Nanobody side chains against a DUF5063 protein

How does a binder grip a surface made mostly of loops, where aromatic rings and prolines lie among acidic side chains? Rings offer nonpolar surface to cover, but any carboxylate or backbone group buried along with them needs a partner to replace the water it loses. This is the problem posed by a site on a DUF5063 domain-containing protein from Flavobacteriaceae.

Target sequence: MEELEHVPLYKKAKDIQNLVDSVVDVIMDSQLEYETEQEGQMIDDSLTYLGENSDLIPQKIALVHGEDIPYNEKMESACFIKNAAIEILTDLDHIELSGYKDIEYFDLLRNEIDDFRILFAEWVTTFDPWDYEIDRWGLFNPPGVKYDDYDPDDDLPFDIDDFFEDL

Starting nanobody (VHH): QVQLQESGGGLVQPGGSLRLSCTASESDYIINVMGWYRQISGKERELVARIMIRAPRTDYSDSVKGRFTITRDNTKNTVYLQMNSLKRGDTAVYYCNAKVQSSSERPDIWGQGTQVTVSS

The two are predicted to dock like this:
């Protein structure tokens, strides 16, 4: 099994996590200077979400790293990862709109998220649709797999093509 | 527990044909994928062909495309591998494989293997 720390997506996730930690630290130091309690609380909430979202991404990648994780579980974790990455961008926007002015690192983090998106899309193509469990909620099945107790032998014209005996 | 019973191997001349069968025992387990792997002497086991039982999808290794066909029979819980235009390089032990729903602890079920020998 390829070591997790050498997976390009995971390495980028850790870079993002470290950058978020630095951004949070800088803002926490400057936040002591805000004049209104409401401004401070709104920024504190956004910092909490930023940290939580950046921590979730490498955790979910690690959770499904390996050969024994079925397709539906990989896809489910991928959705959590995607949402967390998008929410980091939202968290940055909220901090900026709440009045924080020293935003030099925000563009760096936005660029890192965009780079992550590209690696993420490539990573999703590696999920093996032949190693799956049926998702009875219909969200995370491989192409062609139905959410119910479908028996393809009963309904498919493909049985005629599949019984091609020439040989 | 699912058990796989293989049949159909044997000796055949180059250019000939064989049909392998693999029947899964009746059980409470839902089988999602069945397929055939082979082990050529001195090499690792490799995919030959596989079929999704619950979807209209098949997959073949490049070395057998156009010569081998995997099919299933829904009334017999059986998959077949029709092997045409056999070559000496197809000589191997062929193993049936099944992947079952909801068991990450036992992701694969294997048959005992059947010998296919292509020789003049």
């Amino acid at each position: 099994m390829e070591e997790l720390e050498h997976v390009p997506l995971y390495k980028k996730a850790k870079d993002i996590q470290n950058l978020v930690d630095s951004v949070v630290d800088v803002i926490m130091d400057s936040q002591l200077e805000y004049e209104t309690e409401q401004e401070g609380q709104m920024i504190d909430d956004s910092l909490t979400y930023l940290g939580e979202n950046s921590d979730l991404i490498p955790q979910k990648i690690a959770l499904v790293h390996g050969e024994d994780i079925p397709y539906n579980e990989k896809m489910e974790s991928a959705c959590f990862i995607k949402n967390a990455a998008i929410e980091i961008l939202t968290d940055l926007d909220h901090i900026e709109l709440s009045g924080y002015k020293d935003i030099e690192y925000f563009d760096l983090l936005r660029n890192e998220i965009d780079d992550f998106r590209i690696l993420f899309a490539e990573w999703v193509t590696t999920f093996d649709p032949w190693d799956y469990e049926i998702d009875r909620w219909g969200l995370f099945n491989p192409p062609g797999v139905k959410y119910d107790d479908y028996d393809p032998d009963d309904d498919l014209p493909f049985d005629i093509d599949d019984f091609f005996e020439d040989l | 527990q699912v058990q796989l019973q293989e049949s159909g191997g044997g000796l055949v001349q180059p250019g000939g044909s064989l049909r392998l069968s693999c029947t899964a025992s009746e059980s409470d387990y839902i089988i999602n994928v069945m397929g055939w792997y082979r082990q050529i002497s001195g090499k690792e086991r490799e995919l030959v062909a596989r079929i999704m039982i619950r979807a209209p999808r098949t997959d073949y290794s490049d070395s057998v495309k156009g010569r081998f066909t995997i099919t299933r029979d829904n009334t017999k819980n059986t998959v077949y591998l029709q092997m045409n235009s056999l070559k000496r390089g197809d000589t191997a032990v062929y193993y049936c494989n099944a992947k079952v729903q909801s068991s990450s602890e036992r992701p694969d079920i294997w048959g005992q293997g059947t010998q296919v020998t292509v020789s003049s």

All structures and outcomes here are computed predictions, unverified by measurement. Numbering runs sequentially along each chain and follows no antibody scheme.

The starting binder uses all three of its binding loops, the CDRs. Its V33, R50, M52, R57 and D59 gather around target W130, while its N32 meets target Y132 and its Q101 lies against target E133 and I134. Binder R54 forms a salt bridge with target D149, close to the like charge of target R136. Each candidate is made from the best design so far, called the reference, and compared with it.

1. A55V in the binder's CDR2 is predicted to weaken binding to the target. The alanine rests against target G144, and with valine the model finds no reliable placement for the binder. Glycine lets a neighbor come right up to the backbone, so there may be little room for a branched side chain. The starting design remains the reference.

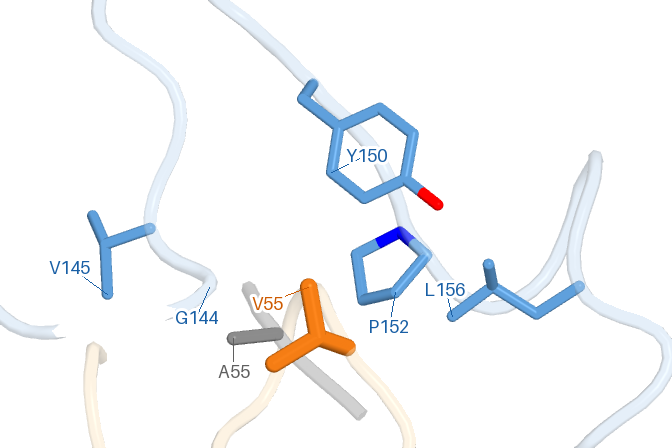
A55V overlaid on the earlier pose near target G144 and V145, with the old side chain gray, the new one orange and target residues blue. The close-ups each come from a single predicted structure, whose polar contacts are dashed; the text goes by what most predictions agree on, which may be fewer bonds.

2. Taken on its own, R50Q in CDR2 appears to disfavor binding in the model. Binder R50 lies against target W130, whereas the glutamine version cannot be positioned with confidence. Arginine's flat, charged tip suits an aromatic face, and a shorter, neutral amide may be a poor substitute. R50 stays.

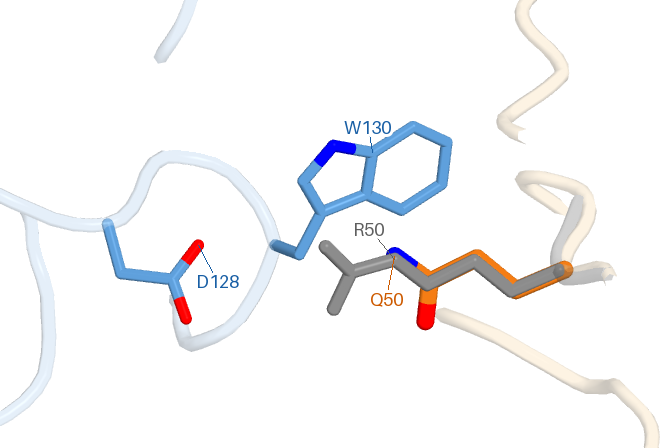
R50Q overlaid on the earlier pose, beside target D128 and W130.

3. N32D in CDR1 gives what is expected to be a poorer binder than the reference. Binder N32 touches target Y132 and hydrogen-bonds to its backbone, but aspartate leaves the complex uncertain. Although nearly the same shape, aspartate lacks the amide's hydrogen-bond donor and brings negative charge toward an acidic target. Either could account for the loss, and the swap is dropped.

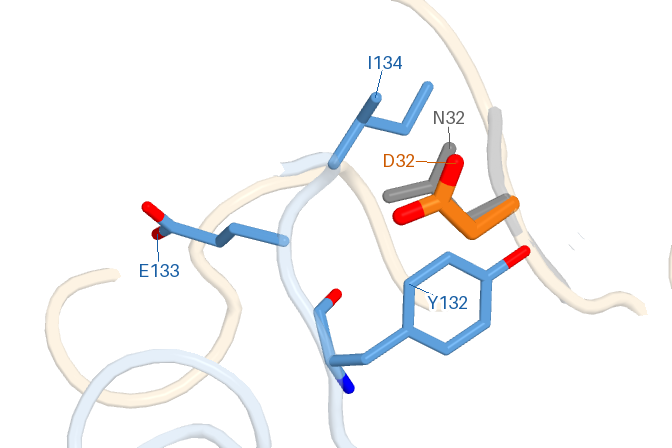
N32D overlaid on the earlier pose, with target Y132, E133 and I134.

4. Where R50M and A55R are made together in CDR2, predicted affinity slips. The original residues contact target W130 and G144 respectively, and no dependable arrangement emerges for their replacements. The pair removes a charge beside the tryptophan and adds bulk beside the glycine, but this candidate cannot tell us which matters more. Neither is kept.

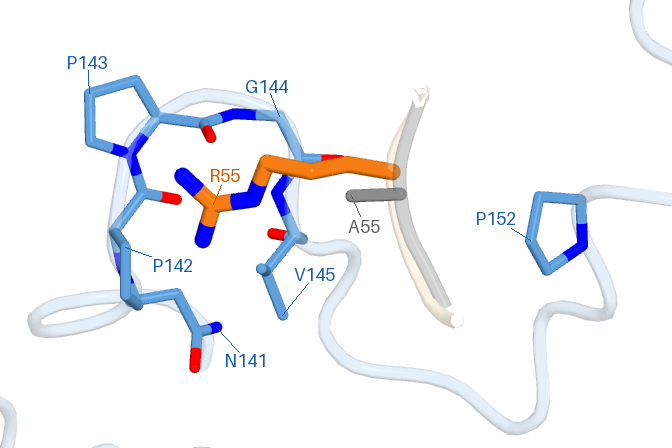
A55R overlaid on the earlier pose, near target P142, P143, G144 and V145.

5. A55E in the binder is computed to weaken binding. Alanine's contact with target G144 gives way to a complex too uncertain to read. Glutamate could be unwelcome near this acidic surface, but neutral valine also fares worse, so size is the simpler shared explanation. The reference is unchanged.

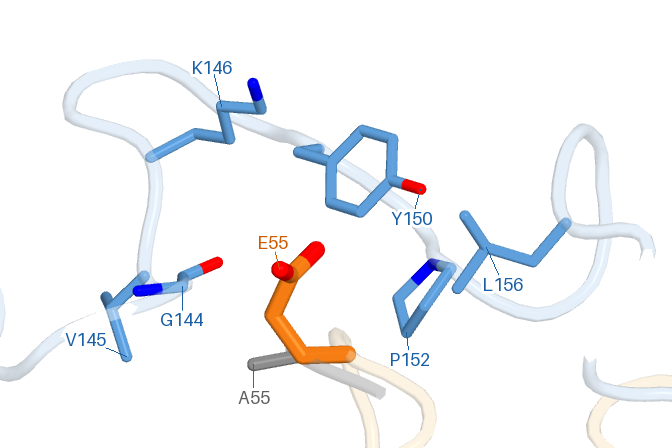
A55E overlaid on the earlier pose, near target G144, V145 and K146.

6. By itself, A55Y appears to disfavor modelled binding. A large ring replaces the methyl group next to target G144, and the binder no longer settles convincingly on the site. Branched, acidic and aromatic replacements all trail alanine, which suggests that space is tight here. This swap is also set aside.

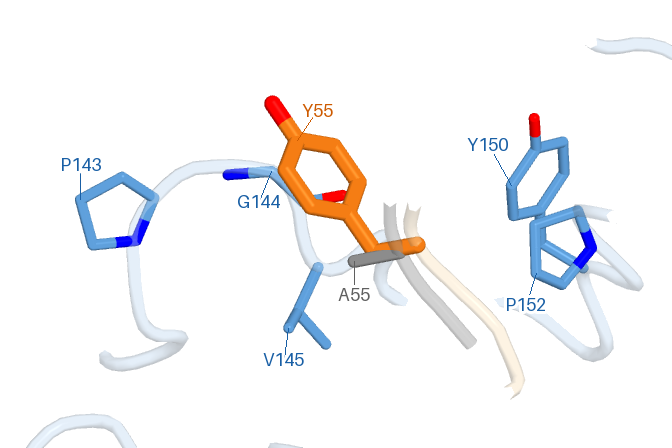
A55Y overlaid on the earlier pose, near target P143, G144 and Y150.

7. I30T in CDR1 yields a predicted better binder than the reference. Isoleucine only grazes target R136, and threonine brushes target I134 and R136 just as lightly. A smaller, polar side chain may be more comfortable at this edge of the interface, though such faint contacts do not explain the gain. This candidate becomes the reference.

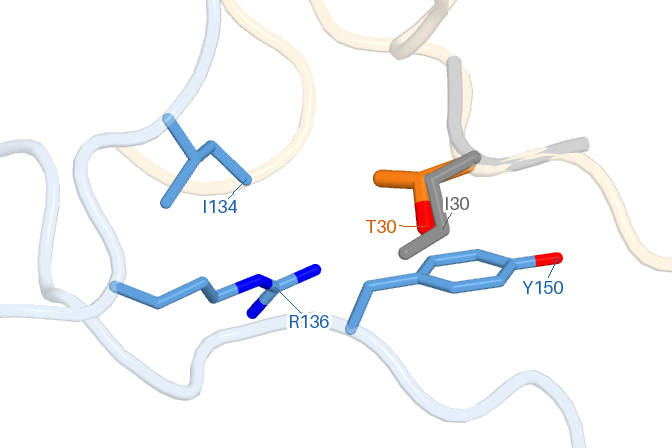
I30T, with the old binder overlaid on the new pose, near target I134, R136 and Y150.

8. With R54N in CDR2 and Q101E in CDR3, computed affinity climbs. In the current reference, binder R54 lies against target D149 and Y150 and hydrogen-bonds to the D149 backbone. The shorter N54 makes a hydrogen bond to D149 without that packing. Binder E101 retains glutamine's contact with target E133 and its bond to the target I134 backbone, but stops packing against I134. The whole pose shifts, and binder R106 gains a hydrogen bond to the backbone of target D68. The benefit may come from this reseating, and neither swap can take the credit alone. Both are carried forward.

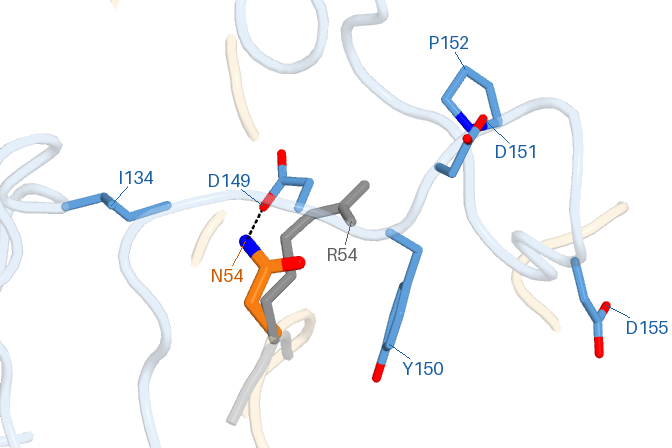
R54N, with target I134, D149 and Y150.

9. M52I in the binder's CDR2 is predicted to weaken binding greatly. Methionine nestles against target W130 and Y132, while the isoleucine version has no trustworthy fit. Both residues are hydrophobic, so shape probably matters: a flexible, unbranched chain can follow ring surfaces that a chain branched near the backbone cannot. M52 is retained.

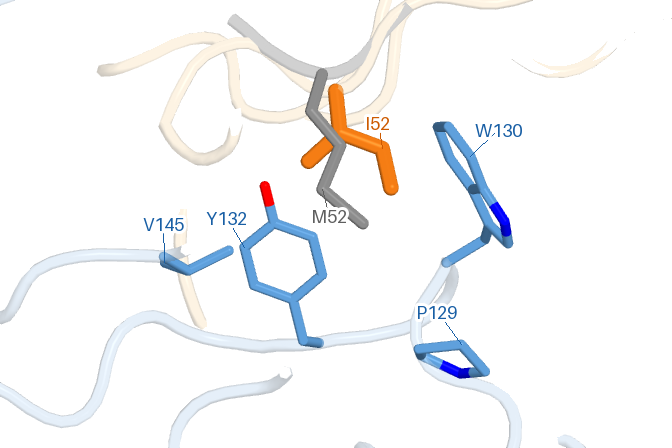
M52I overlaid on the earlier pose, with target P129, W130 and Y132.

10. Taken together, M52P and R57M in CDR2 appear strongly to disfavor binding in the model. In the reference, binder M52 touches target W130 and Y132, and binder R57 touches target P129 and W130. After the swaps, the binder's placement is unresolved. Proline shortens the side chain and constrains the backbone at an already sensitive position, making it a plausible cause, but its effect is not isolated. The pair is discarded.

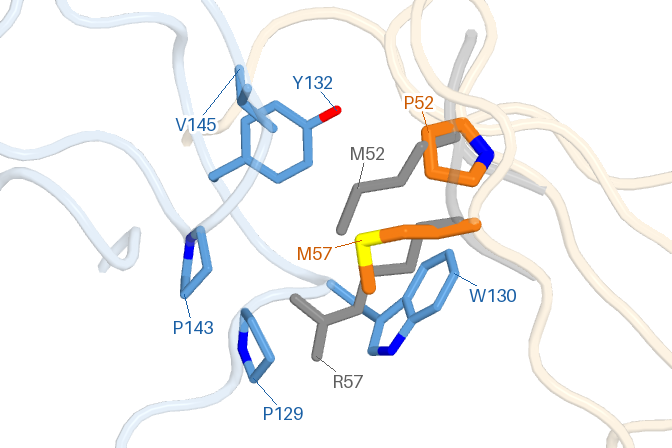
R57M and M52P overlaid on the earlier pose, with target P129, W130 and Y132.

11. N32K in CDR1 is expected to make a far poorer binder than the reference. Binder N32 now hydrogen-bonds to target Y132 through its own backbone, as well as bonding to the Y132 backbone and packing against that residue. With lysine, no credible complex is found. A positive charge might seem attractive for an acidic target, but this long side chain probably cannot reproduce the short amide's geometry. N32 stays.

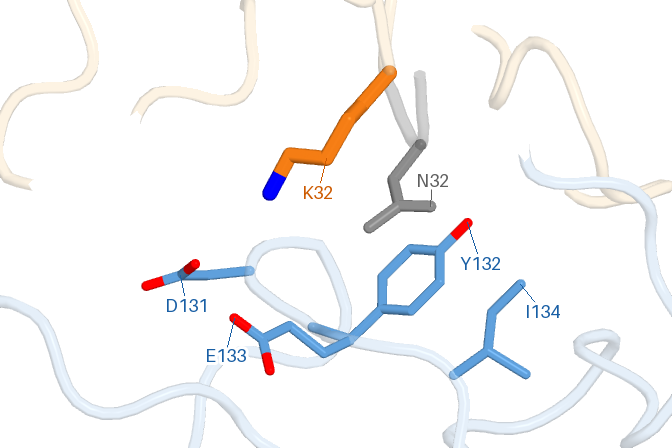
N32K, with target D131, Y132, E133 and I134.

12. Where T30I, N54R, R57F and E101Q are combined across the three CDRs, predicted affinity falls sharply. In the reference, binder T30 skims target I134, binder N54 bonds to target D149, binder R57 covers target P129 and W130, and binder E101 engages target E133 and I134. The new residues cannot be reliably located on the target. Three of these swaps undo the accepted changes, so the loss cannot be pinned on phenylalanine. The reference stands.

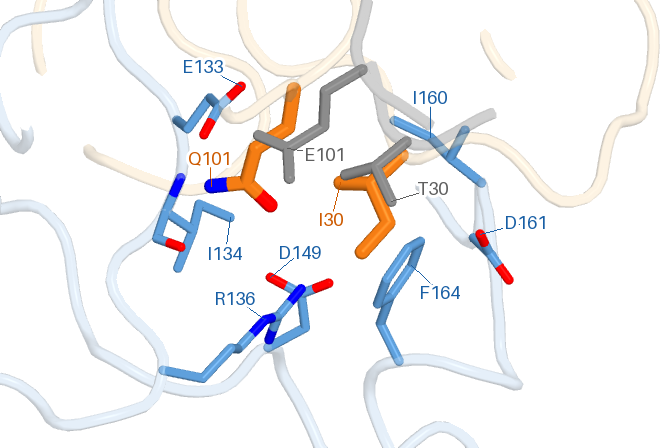
E101Q and T30I overlaid on the earlier pose, with target E133, I134, R136 and D149.

13. D108Q in the binder's CDR3 is modelled as strengthening binding. Neither residue keeps up any contact with the target, yet interactions appear elsewhere. Binder T30 hydrogen-bonds to target D149, binder K99 bonds to the backbone of target W130, and binder E101 packs against target I134. The effect seems indirect: removing a negative charge may ease repulsion from the acidic target or let the loop settle differently. Q108 joins the reference.

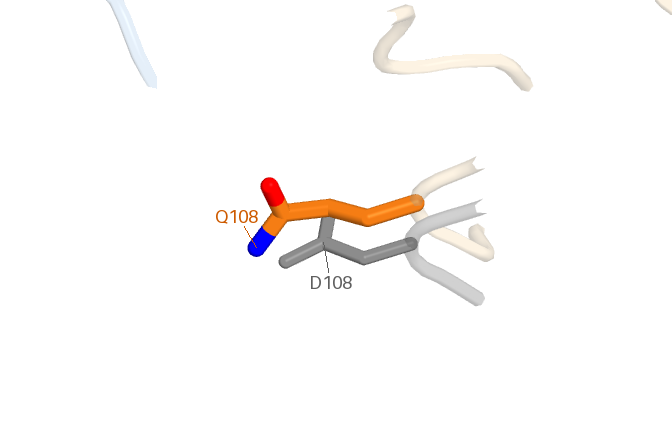
D108Q, with no target residue near enough to be drawn.

14. As a group, E26V in CDR1, A55G and R57M in CDR2, and P107L in CDR3 appear to favor predicted binding. Binder positions 26 and 107 have no lasting target contact before or after. Binder M57 covers target P129 and W130 as arginine does, so that contact seems not to need a charge. Binder G55 only brushes target G144 and V145, where alanine packs in the reference. Meanwhile, binder M52 reaches target V145, binder P56 meets target G144, and the backbones of binder N54 and target K146 form a hydrogen bond. Losing the methyl group may let CDR2 lie closer, consistent with the poor showing of larger residues at 55, but no swap is tested separately. All four enter the reference.

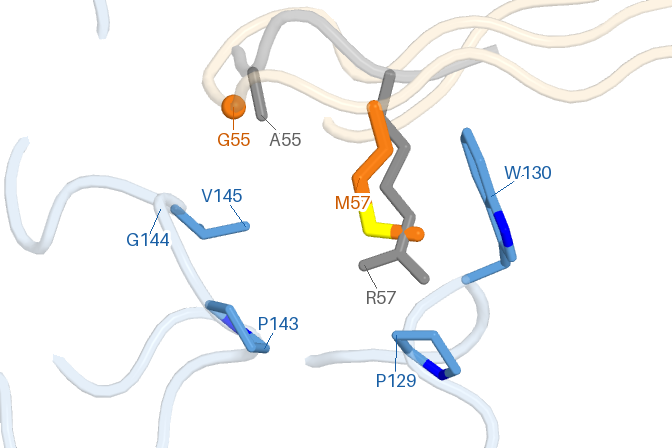
R57M and A55G, with target P129, W130, G144 and V145.

15. N54V in CDR2 produces a far poorer predicted binder than the reference. Valine preserves the backbone hydrogen bond with target K146 and even adds packing against target Y150. However, binder N32 loses its packing against target I134, and binder V33 loses its packing against target Y132. A local gain may thus disturb the fit of a neighboring loop, which is why the whole interface needs checking after a swap. N54 is kept.

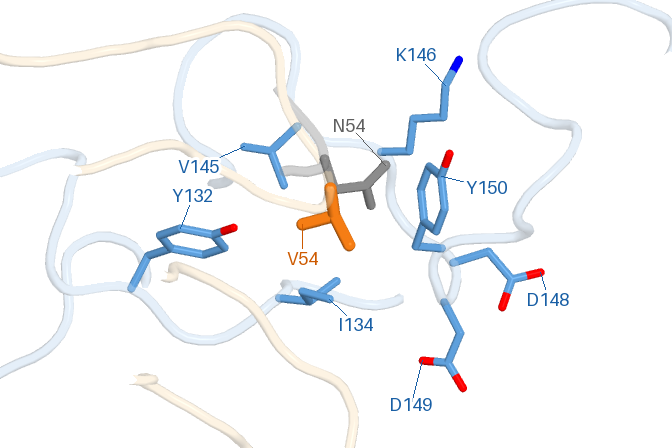
N54V, with target Y132, I134, K146 and Y150.

16. When N32Q is made in CDR1, expected affinity drops steeply. Binder N32 hydrogen-bonds with target Y132 and packs against target Y132 and I134, whereas glutamine leaves the binding arrangement in doubt. The amide survives but sits one methylene farther out. Together with the aspartate and lysine results, this suggests that both length and chemistry matter here. The swap is not adopted.

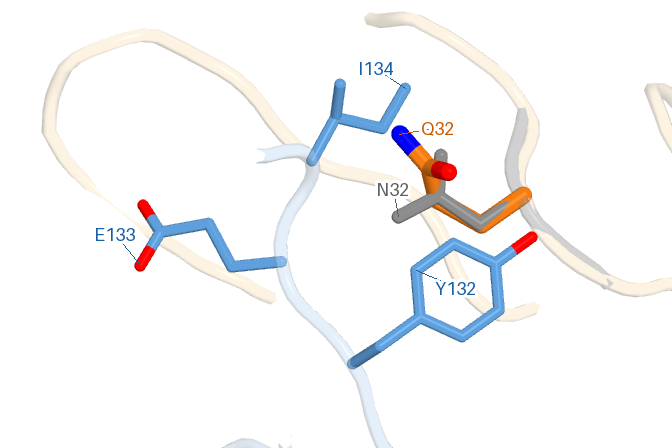
N32Q overlaid on the earlier pose, with target Y132, E133 and I134.

The best design overall is candidate 14, carrying E26V, I30T, R54N, A55G, R57M, Q101E, P107L and D108Q. It is predicted to be a far better binder than the starting design, although confidence in its modelled interface is only moderate.

Final sequence: QVQLQESGGGLVQPGGSLRLSCTASVSDYTINVMGWYRQISGKERELVARIMINGPMTDYSDSVKGRFTITRDNTKNTVYLQMNSLKRGDTAVYYCNAKVESSSERLQIWGQGTQVTVSS

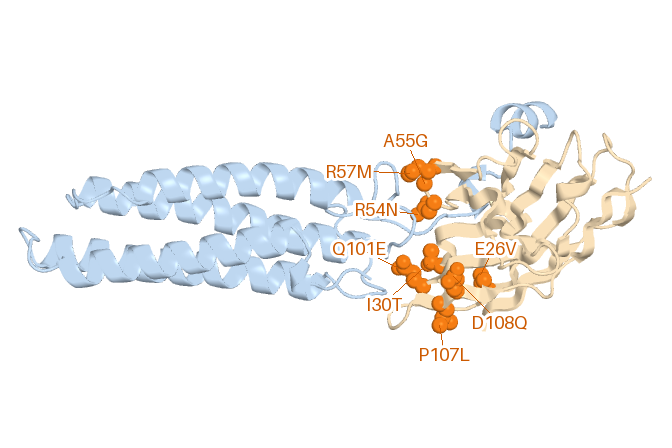
The whole final complex, with the target pale blue, the binder pale orange and side chains that differ from the start shown as orange spheres.

The predictions favor a binder that covers target W130 and Y132 while hydrogen-bonding to the surrounding loop backbones. Binder V33, R50, M52, M57 and D59 supply the cover, with arginine preferred to glutamine at 50 and flexible methionine strongly preferred to isoleucine at 52. Binder position 32 calls for the short, neutral amide of asparagine. In CDR2, the favored combination has asparagine at 54 and a very small residue at 55, though neither N54 nor G55 is introduced alone.

Around this center, the predictions favor a small polar residue at binder position 30, near target D149, and neutral glutamine over aspartate at binder position 108. Charge is best judged locally: binder R106 forms a salt bridge with target D131, and binder E101 forms one with target R136 despite lying near target E133. Binder K99, E101 and R106 also hydrogen-bond to the target's backbone. The changes to avoid in the binder are added bulk at 55, branching close to the backbone at 52 or 54, and altered length or charge at 32.